User: A lone proline sits amid the many lysines of a site on D7R1, a short form salivary protein of Anopheles gambiae.

The target sequence is: NTVKKCEKKMPASLKSQLCEIRKYKLLDTPDMDKHMDCVMKALDFVRPDGTGDYHKLIKPLNAIEKDRKHDFNLEKCGGQTQHLPVGKRANAYYKCLVESTSGDAFKKVFDTVELVKAKKLPALSQYSSVVDKLMKKIDDKICN

The starting minibinder, 72 residues long, is: SEAYIKKIIRKKLKQLKGGAKKLEFSEEELKEIGQYTPEELALLVEDLDDDEEISSELTEALAAARAKARAQ

Structure prediction before any mutation:
Amino acid sequence: NTVKKCEKKMPASLKSQLCEIRKYKLLDTPDMDKHMDCVMKALDFVRPDGTGDYHKLIKPLNAIEKDRKHDFNLEKCGGQTQHLPVGKRANAYYKCLVESTSGDAFKKVFDTVELVKAKKLPALSQYSSVVDKLMKKIDDKICN
Amino acid sequence: SEAYIKKIIRKKLKQLKGGAKKLEFSEEELKEIGQYTPEELALLVEDLDDDEEISSELTEALAAARAKARAQ
């Protein structure tokens, strides 16, 4: 249940873009739908049916930057994507959040949870500049 | 010191790569580990090891060792 396990399962065509995807490149393809379904579930940001899980994100987002926009963006992105086919929901939800005014905070939460789930940070770790430094070290190994 | 904590981490990485199932830490090692935040230890481990599974295992062990050191 880690992002790394999802990345190992990527088809070769998508894997050639792994580094850009890890830097939040958005793709609207069936391969990306499958990948983001795996990733968003591994991070617990979506339910098993791919619908956005508001309660998993609202507090972490407000811990980064306390702002009413996070509530609005989570509700909007959840509402816009819940009617899509199950396999497409997670990628659409991810794209909506990344493109929203909560996008910068969402990326910080995403990176922090990825590291915690990978056991690279202690459980319950919150975002700090260490997350950025640690992610850079990891990405340098993957991409160089 | 940074040199000493790196020496500890390298020694433990070698032990894990050699198949050790449980790491032990001396009182001197615990004292040094306790001087760092868990986040600092995670950064140092990532700098010194390329194996994600080993790095994650050591990071957990160092967090536990640090907690033990600070409970004293």

How do they meet?

Reply: The structures and binding effects here are all model predictions, and experiments might show something different. The binder's third helix lays P38 against that proline, the target's P122, and sets E39 and L43 on a nonpolar patch formed by the target's L121, V130 and L134. Nearby, the binder's E46, D47, D50, E52 and E60 pair with target lysines.

User: Is binding to the target enhanced by S56L in the first trial?

Reply: No, predicted binding is essentially unaltered. In the fourth helix, serine hydrogen-bonds to the target's A118 backbone and touches K119. Leucine trades that bond for contact with K120, while the binder's E60 loses its salt bridge to K119. Serine stays.

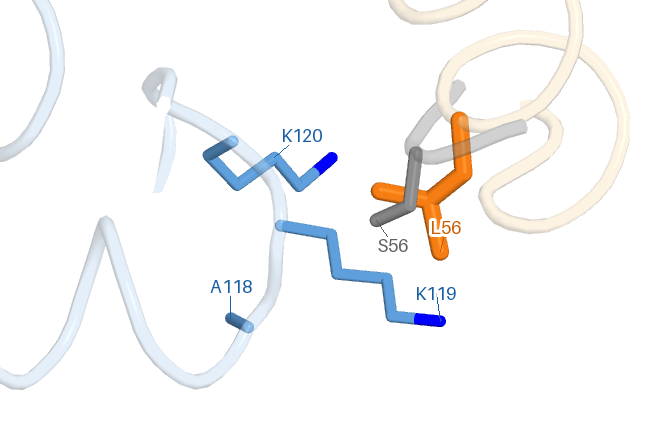
S56L is shown near target A118, K119 and K120, with the old side chain gray, the new one orange and target residues blue. Throughout, dashed lines are the polar contacts of just the one model drawn; a bond that most other predictions lack is treated as absent in the text.

User: What does D47Q do to the binder's affinity?

Reply: Nothing meaningful; modelled affinity holds steady. The third-helix aspartate forms a salt bridge with the target's K137, which neutral glutamine only grazes. New hydrogen bonds elsewhere, to the target's Q126 and K119 backbones, may compensate. The mutation is not kept.

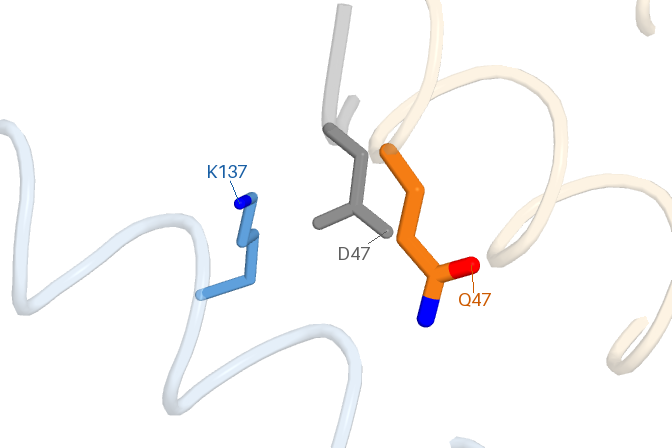
D47Q is shown beside target K137.

User: Is the S56Q variant a poorer binder than the best design so far?

Reply: No, it is predicted to be equivalent. Glutamine preserves serine's hydrogen bond to the target's A118 backbone and rests against A118 and K119, though the binder's E60 again lets go of K119. The starting design stands.

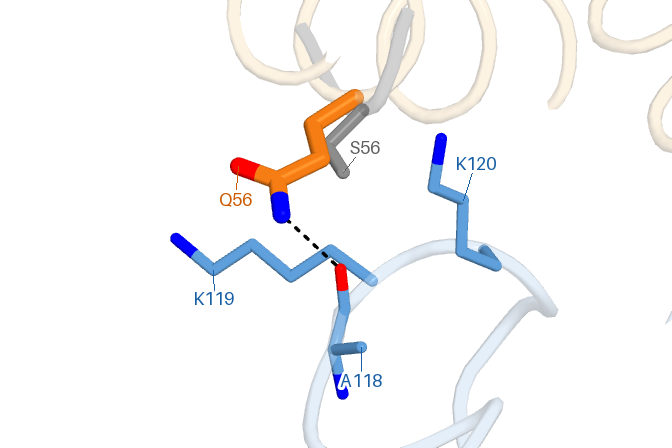
S56Q is shown with target A118, K119 and K120.

User: Does D49Y enhance binding?

Reply: No, computed binding is about the same. This loop position loses a backbone hydrogen bond with the target's K141, and the tyrosine hardly reaches that lysine, so its ring apparently finds little surface to cover. D49 remains.

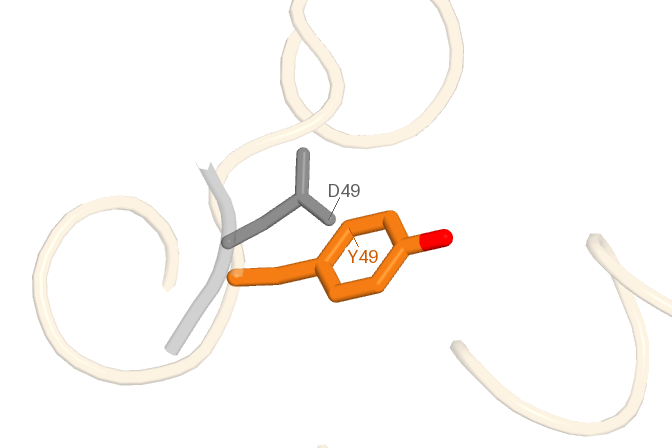
D49Y is shown with no target residue close enough to draw.

User: What does E52D do to affinity?

Reply: It raises predicted affinity. In the fourth helix, glutamate forms a salt bridge with the target's K4. The shorter aspartate still touches K4 but pairs with K120, which also gains a hydrogen bond from the binder's S55. That fuller engagement of K120 may explain the gain, and this becomes the best design so far.

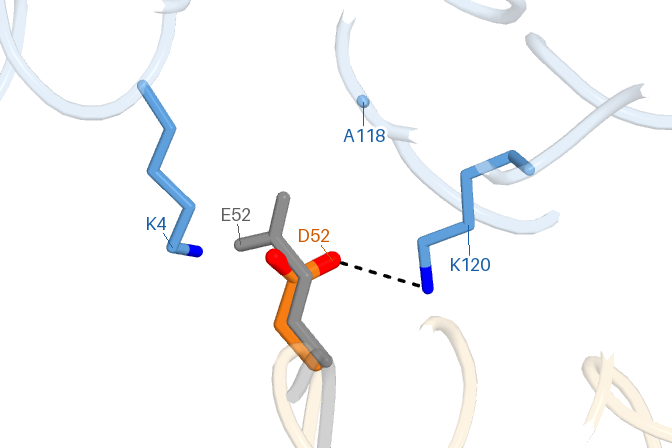
E52D is shown with target K4, A118 and K120.

User: Do D52E and T59I together make a poorer binder?

Reply: No, a better one in the predictions, and both carry forward. Position 52 returns to its salt bridge with the target's K4. Further along the fourth helix, threonine touches only the target's K120, whereas isoleucine also reaches P122.

Because D52E restores the original residue, this design differs from the start only by T59I, which earns the credit for that advance. Isoleucine's hydrocarbon probably suits the proline ring and the lysine's nonpolar stem better than threonine's hydroxyl does.

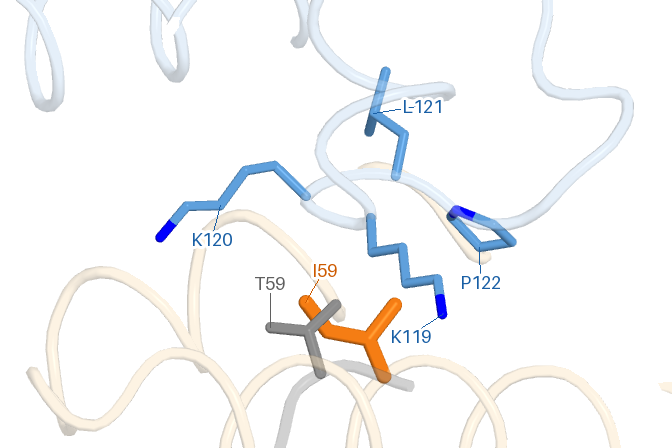
T59I is shown with target K119, K120, L121 and P122.

User: Is binding enhanced by E46N?

Reply: Yes, predicted binding is slightly enhanced. The third-helix glutamate forms salt bridges with the target's K120 and K141. Asparagine gives these up, keeps contact with L134 and hydrogen-bonds to the K120 backbone. A neutral side chain may be easier to accommodate beside that leucine, since charged groups are costly to strip of water. N46 joins I59 in the best design so far.

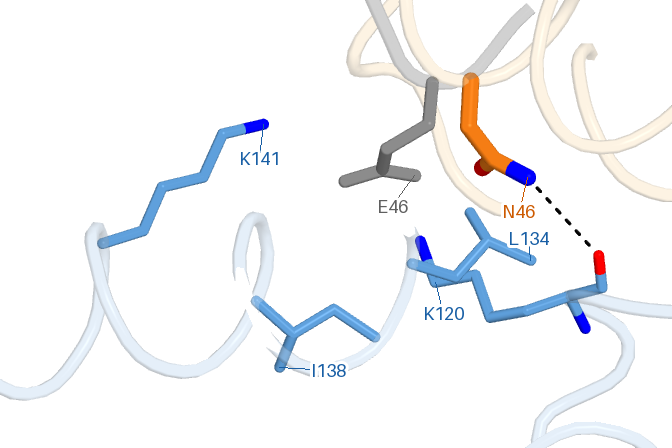
E46N is shown with target K120, L134, I138 and K141.

User: What do G34A and D47E do to affinity?

Reply: Nothing meaningful, according to the model. Position 34, in the second helix, has no lasting target contact either way. Glutamate at 47 keeps aspartate's salt bridge with the target's K137, suggesting that the flexible lysine accepts either length. Neither mutation is kept.

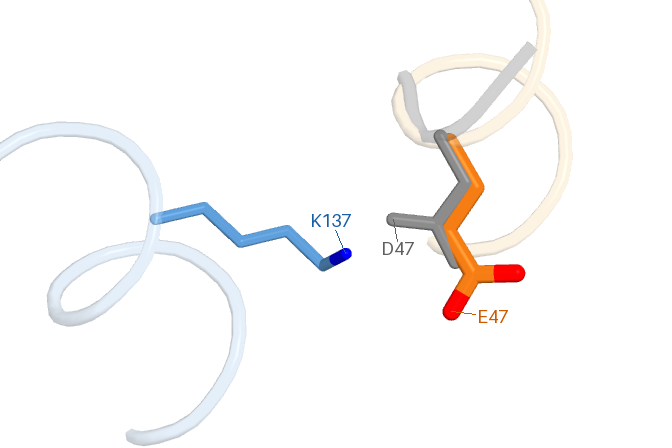
D47E is shown beside target K137.

User: Is the E39W variant a poorer binder than the best design so far?

Reply: Yes, it is predicted to be far poorer. The third-helix glutamate lies against the target's L121, S125 and V130 and hydrogen-bonds to S125. With tryptophan, no reliable bound arrangement emerges, so there are no new contacts to interpret. The rigid ring may be too bulky for a space that fits a slender chain with a polar tip. E39 stays.

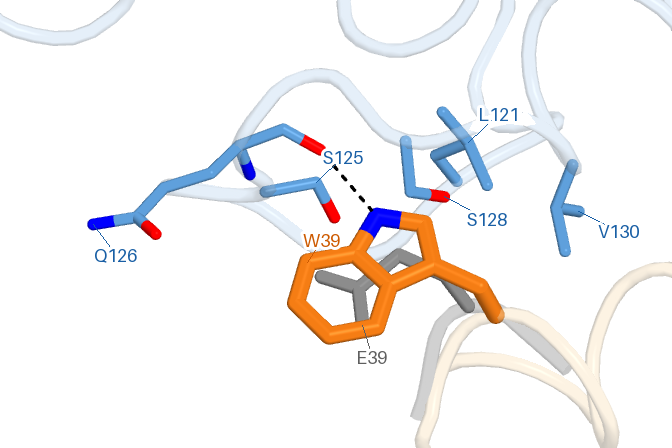
E39W is shown with target L121, S125, Q126, S128 and V130.

User: Does the trial pairing F25Y with D47E enhance binding?

Reply: No, expected binding is essentially unaltered. Neither aromatic residue at loop position 25 engages the target consistently, and E47 again preserves the charge pairing with the target's K137. Both mutations are set aside.

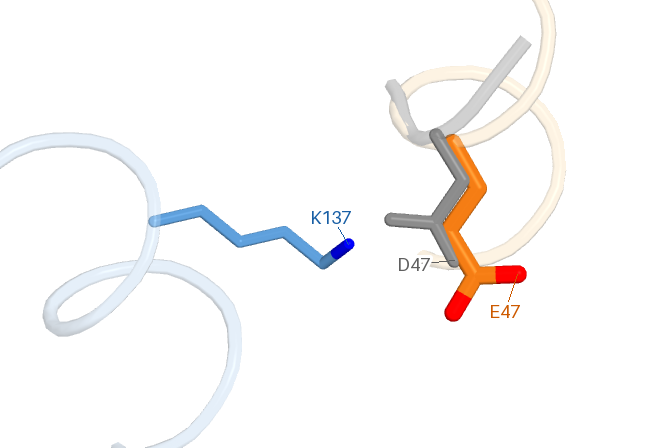
D47E is shown next to target K137.

User: What does I5M do to affinity?

Reply: Computed affinity holds steady. Neither side chain at this first-helix position settles against the target. The binder's I59, which also touches the target's L121 in the best design so far, loses that contact without evident cost. I5 remains.

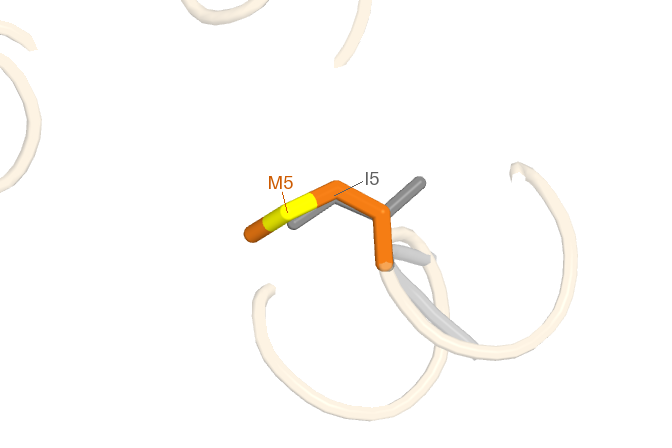
I5M is shown with no target residue near enough to draw.

User: Does A42W make a poorer binder?

Reply: Yes, a far poorer one by prediction. Alanine's methyl group, on the third helix, sits directly against the target's L121. The tryptophan variant cannot be placed on the target with confidence. A plausible inference is that the surfaces meet too closely here to admit a large ring, however hydrophobic. A42 is retained.

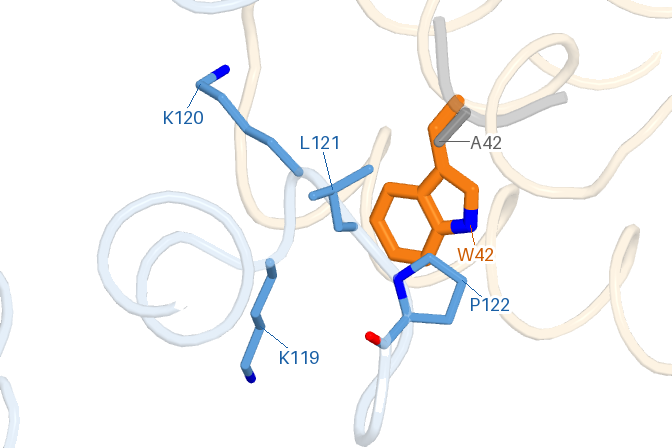
A42W is shown with target K119, K120, L121 and P122.

User: Is binding enhanced by K7Y?

Reply: No, modelled binding is much the same. This first-helix position makes no stable target contact as lysine or tyrosine. The binder's I59 slips away from the target's K120 and L121 but still touches P122. K7 stays.

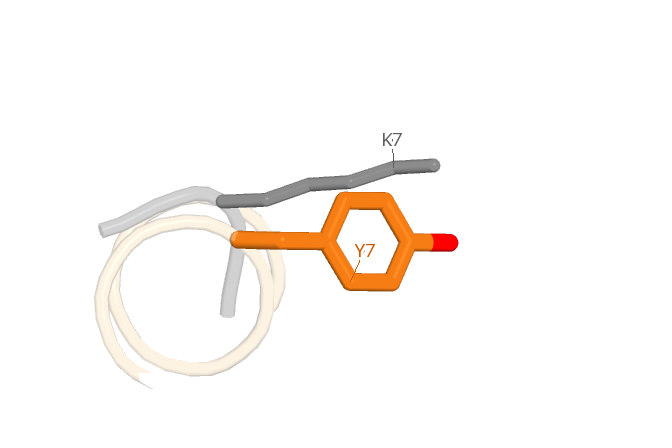
K7Y is shown with no target residue within drawing range.

User: What does S56I do to affinity?

Reply: Nothing meaningful is predicted. Isoleucine leans on the target's K119, as serine does. The binder's E53 gains a salt bridge to K119, while its D50 and E52 lose theirs to the target's K141 and K4. These shifts may offset each other, and serine is kept.

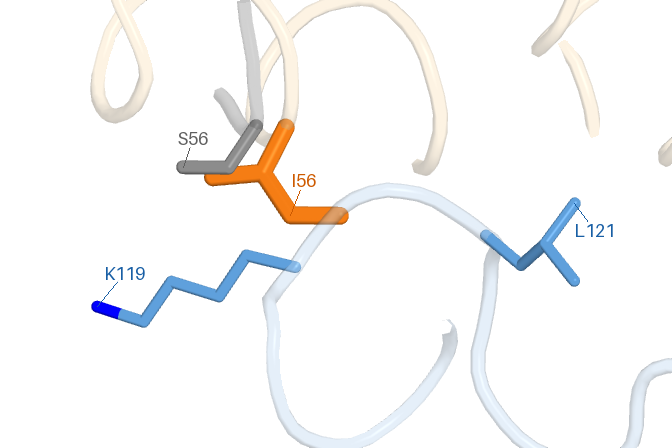
S56I is shown with target K119 and L121.

User: Is the variant with E40L and L43Y a poorer binder?

Reply: No, the model rates it as equivalent. Both positions lie in the third helix. Leucine at 40 settles onto the target's V130, which glutamate only brushes, and tyrosine at 43 covers V130, K133 and L134 just as leucine does. There seems to be room for a ring here, but neither mutation carries forward.

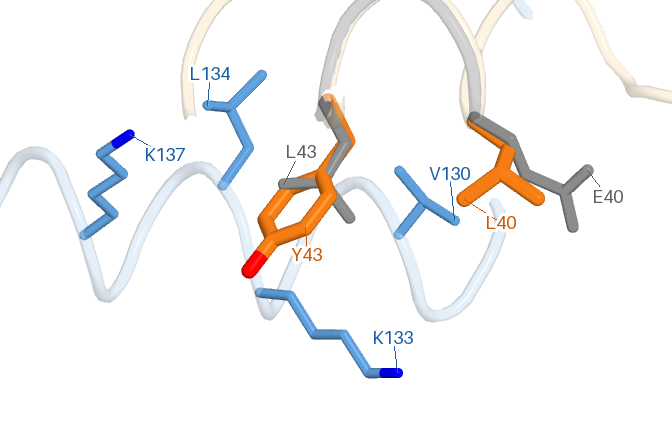
L43Y and E40L are shown with target V130, K133, L134 and K137.

User: Does E40F enhance binding?

Reply: No, predicted binding is essentially unaltered. Phenylalanine makes fuller contact with the target's V130, but the binder's E39 loses its hydrogen bond to the target's S125, as in the previous trial. The two effects may cancel, and E40 remains.

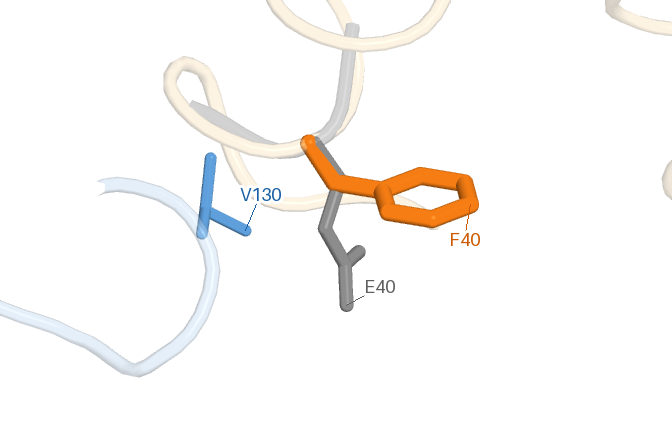
E40F is shown beside target V130.

User: What do N46T and E60F do to affinity?

Reply: Expected affinity holds steady. Threonine at 46 still touches the target's L134 but lacks asparagine's bond to the K120 backbone. In the fourth helix, phenylalanine at 60 keeps contact with the target's P122 and adds K119, while giving up glutamate's hydrogen bond to the A123 backbone. Added nonpolar contact may balance the lost bonds, though this trial cannot separate the mutations. Neither is kept.

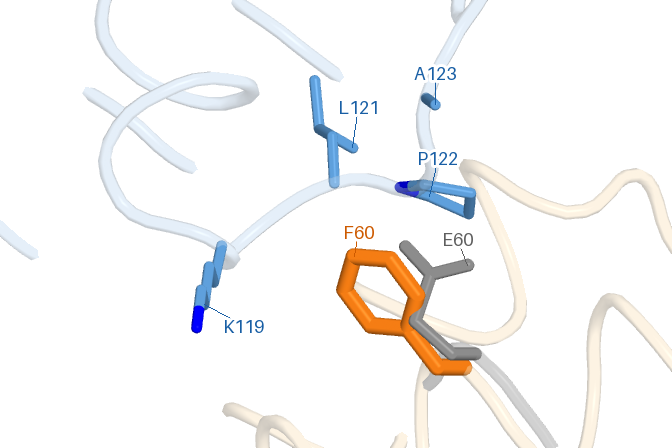
E60F is shown with target K119, L121, P122 and A123.

User: Is the L43A variant a poorer binder than the best design so far?

Reply: Yes, it is predicted to be poorer. Leucine spans the target's V130, K133 and L134, whereas alanine reaches only L134. The binder's E39 also loses its bond to the target's S125. Since the variant with tyrosine here holds up, this position probably needs enough bulk to cover the patch. L43 stays.

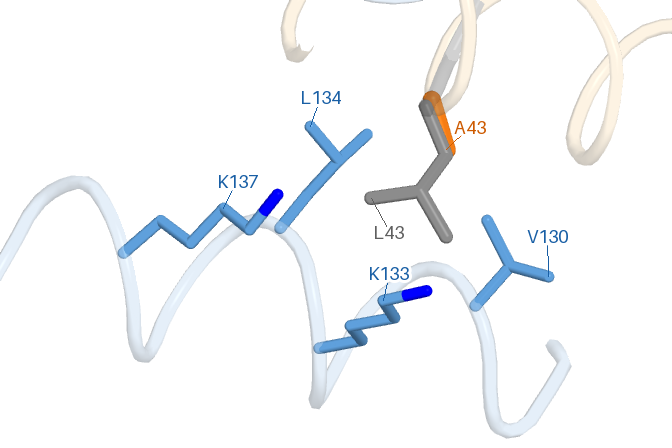
L43A is shown with target V130, K133, L134 and K137.

User: Is binding enhanced by G34A alone?

Reply: No, computed binding is essentially unaltered. Alanine generally favors a helix more than glycine does, but neither has a persistent target contact from this spot in the second helix. G34 is retained.

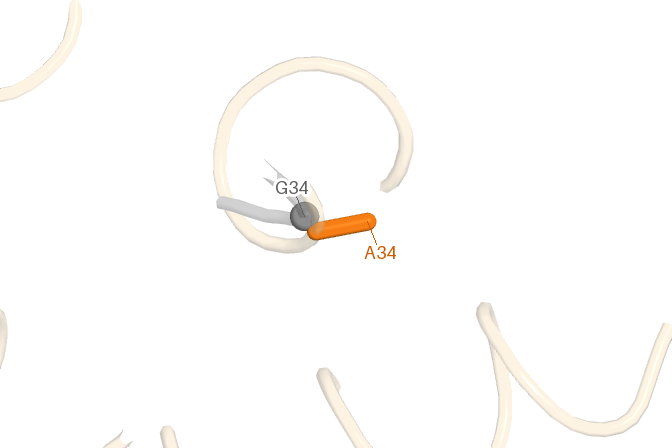
G34A is shown with no target residue close enough to appear.

User: Which design is best overall?

Reply: It is the starting design with E46N and T59I. It is predicted to bind far better than the start, with moderate confidence in the modelled interface.

Its sequence is: SEAYIKKIIRKKLKQLKGGAKKLEFSEEELKEIGQYTPEELALLVNDLDDDEEISSELIEALAAARAKARAQ

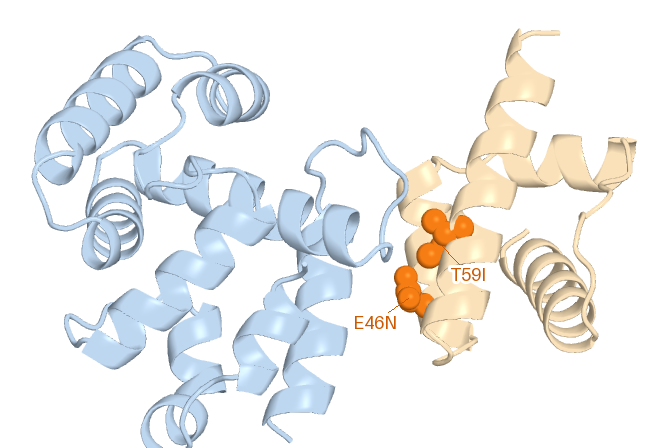
The whole final complex is shown with the target pale blue, the binder pale orange and the side chains changed by E46N and T59I as orange spheres.

User: What does this target want from a binder?

Reply: The predictions favor a close nonpolar fit from the third and fourth helices. That means isoleucine at 59 against the target's K120, L121 and P122, a substantial side chain such as leucine at 43 across V130, K133 and L134, and a small alanine at 42 against L121.

Among polar residues, they favor glutamate at 39 by the target's S125 and, slightly, asparagine over glutamate at 46. Acidic residues at 47, 50 and 52 meet the target's K137, K141 and K4, although individual salt bridges appear dispensable. Aspartate at 52 helps alongside T59 but is untested with I59.

The predictions argue against tryptophan at 39 or 42 and against shrinking 43 to alanine. They show no reward for the hydrophobic replacements at 40, the larger side chains at 56 or the mutations away from the interface.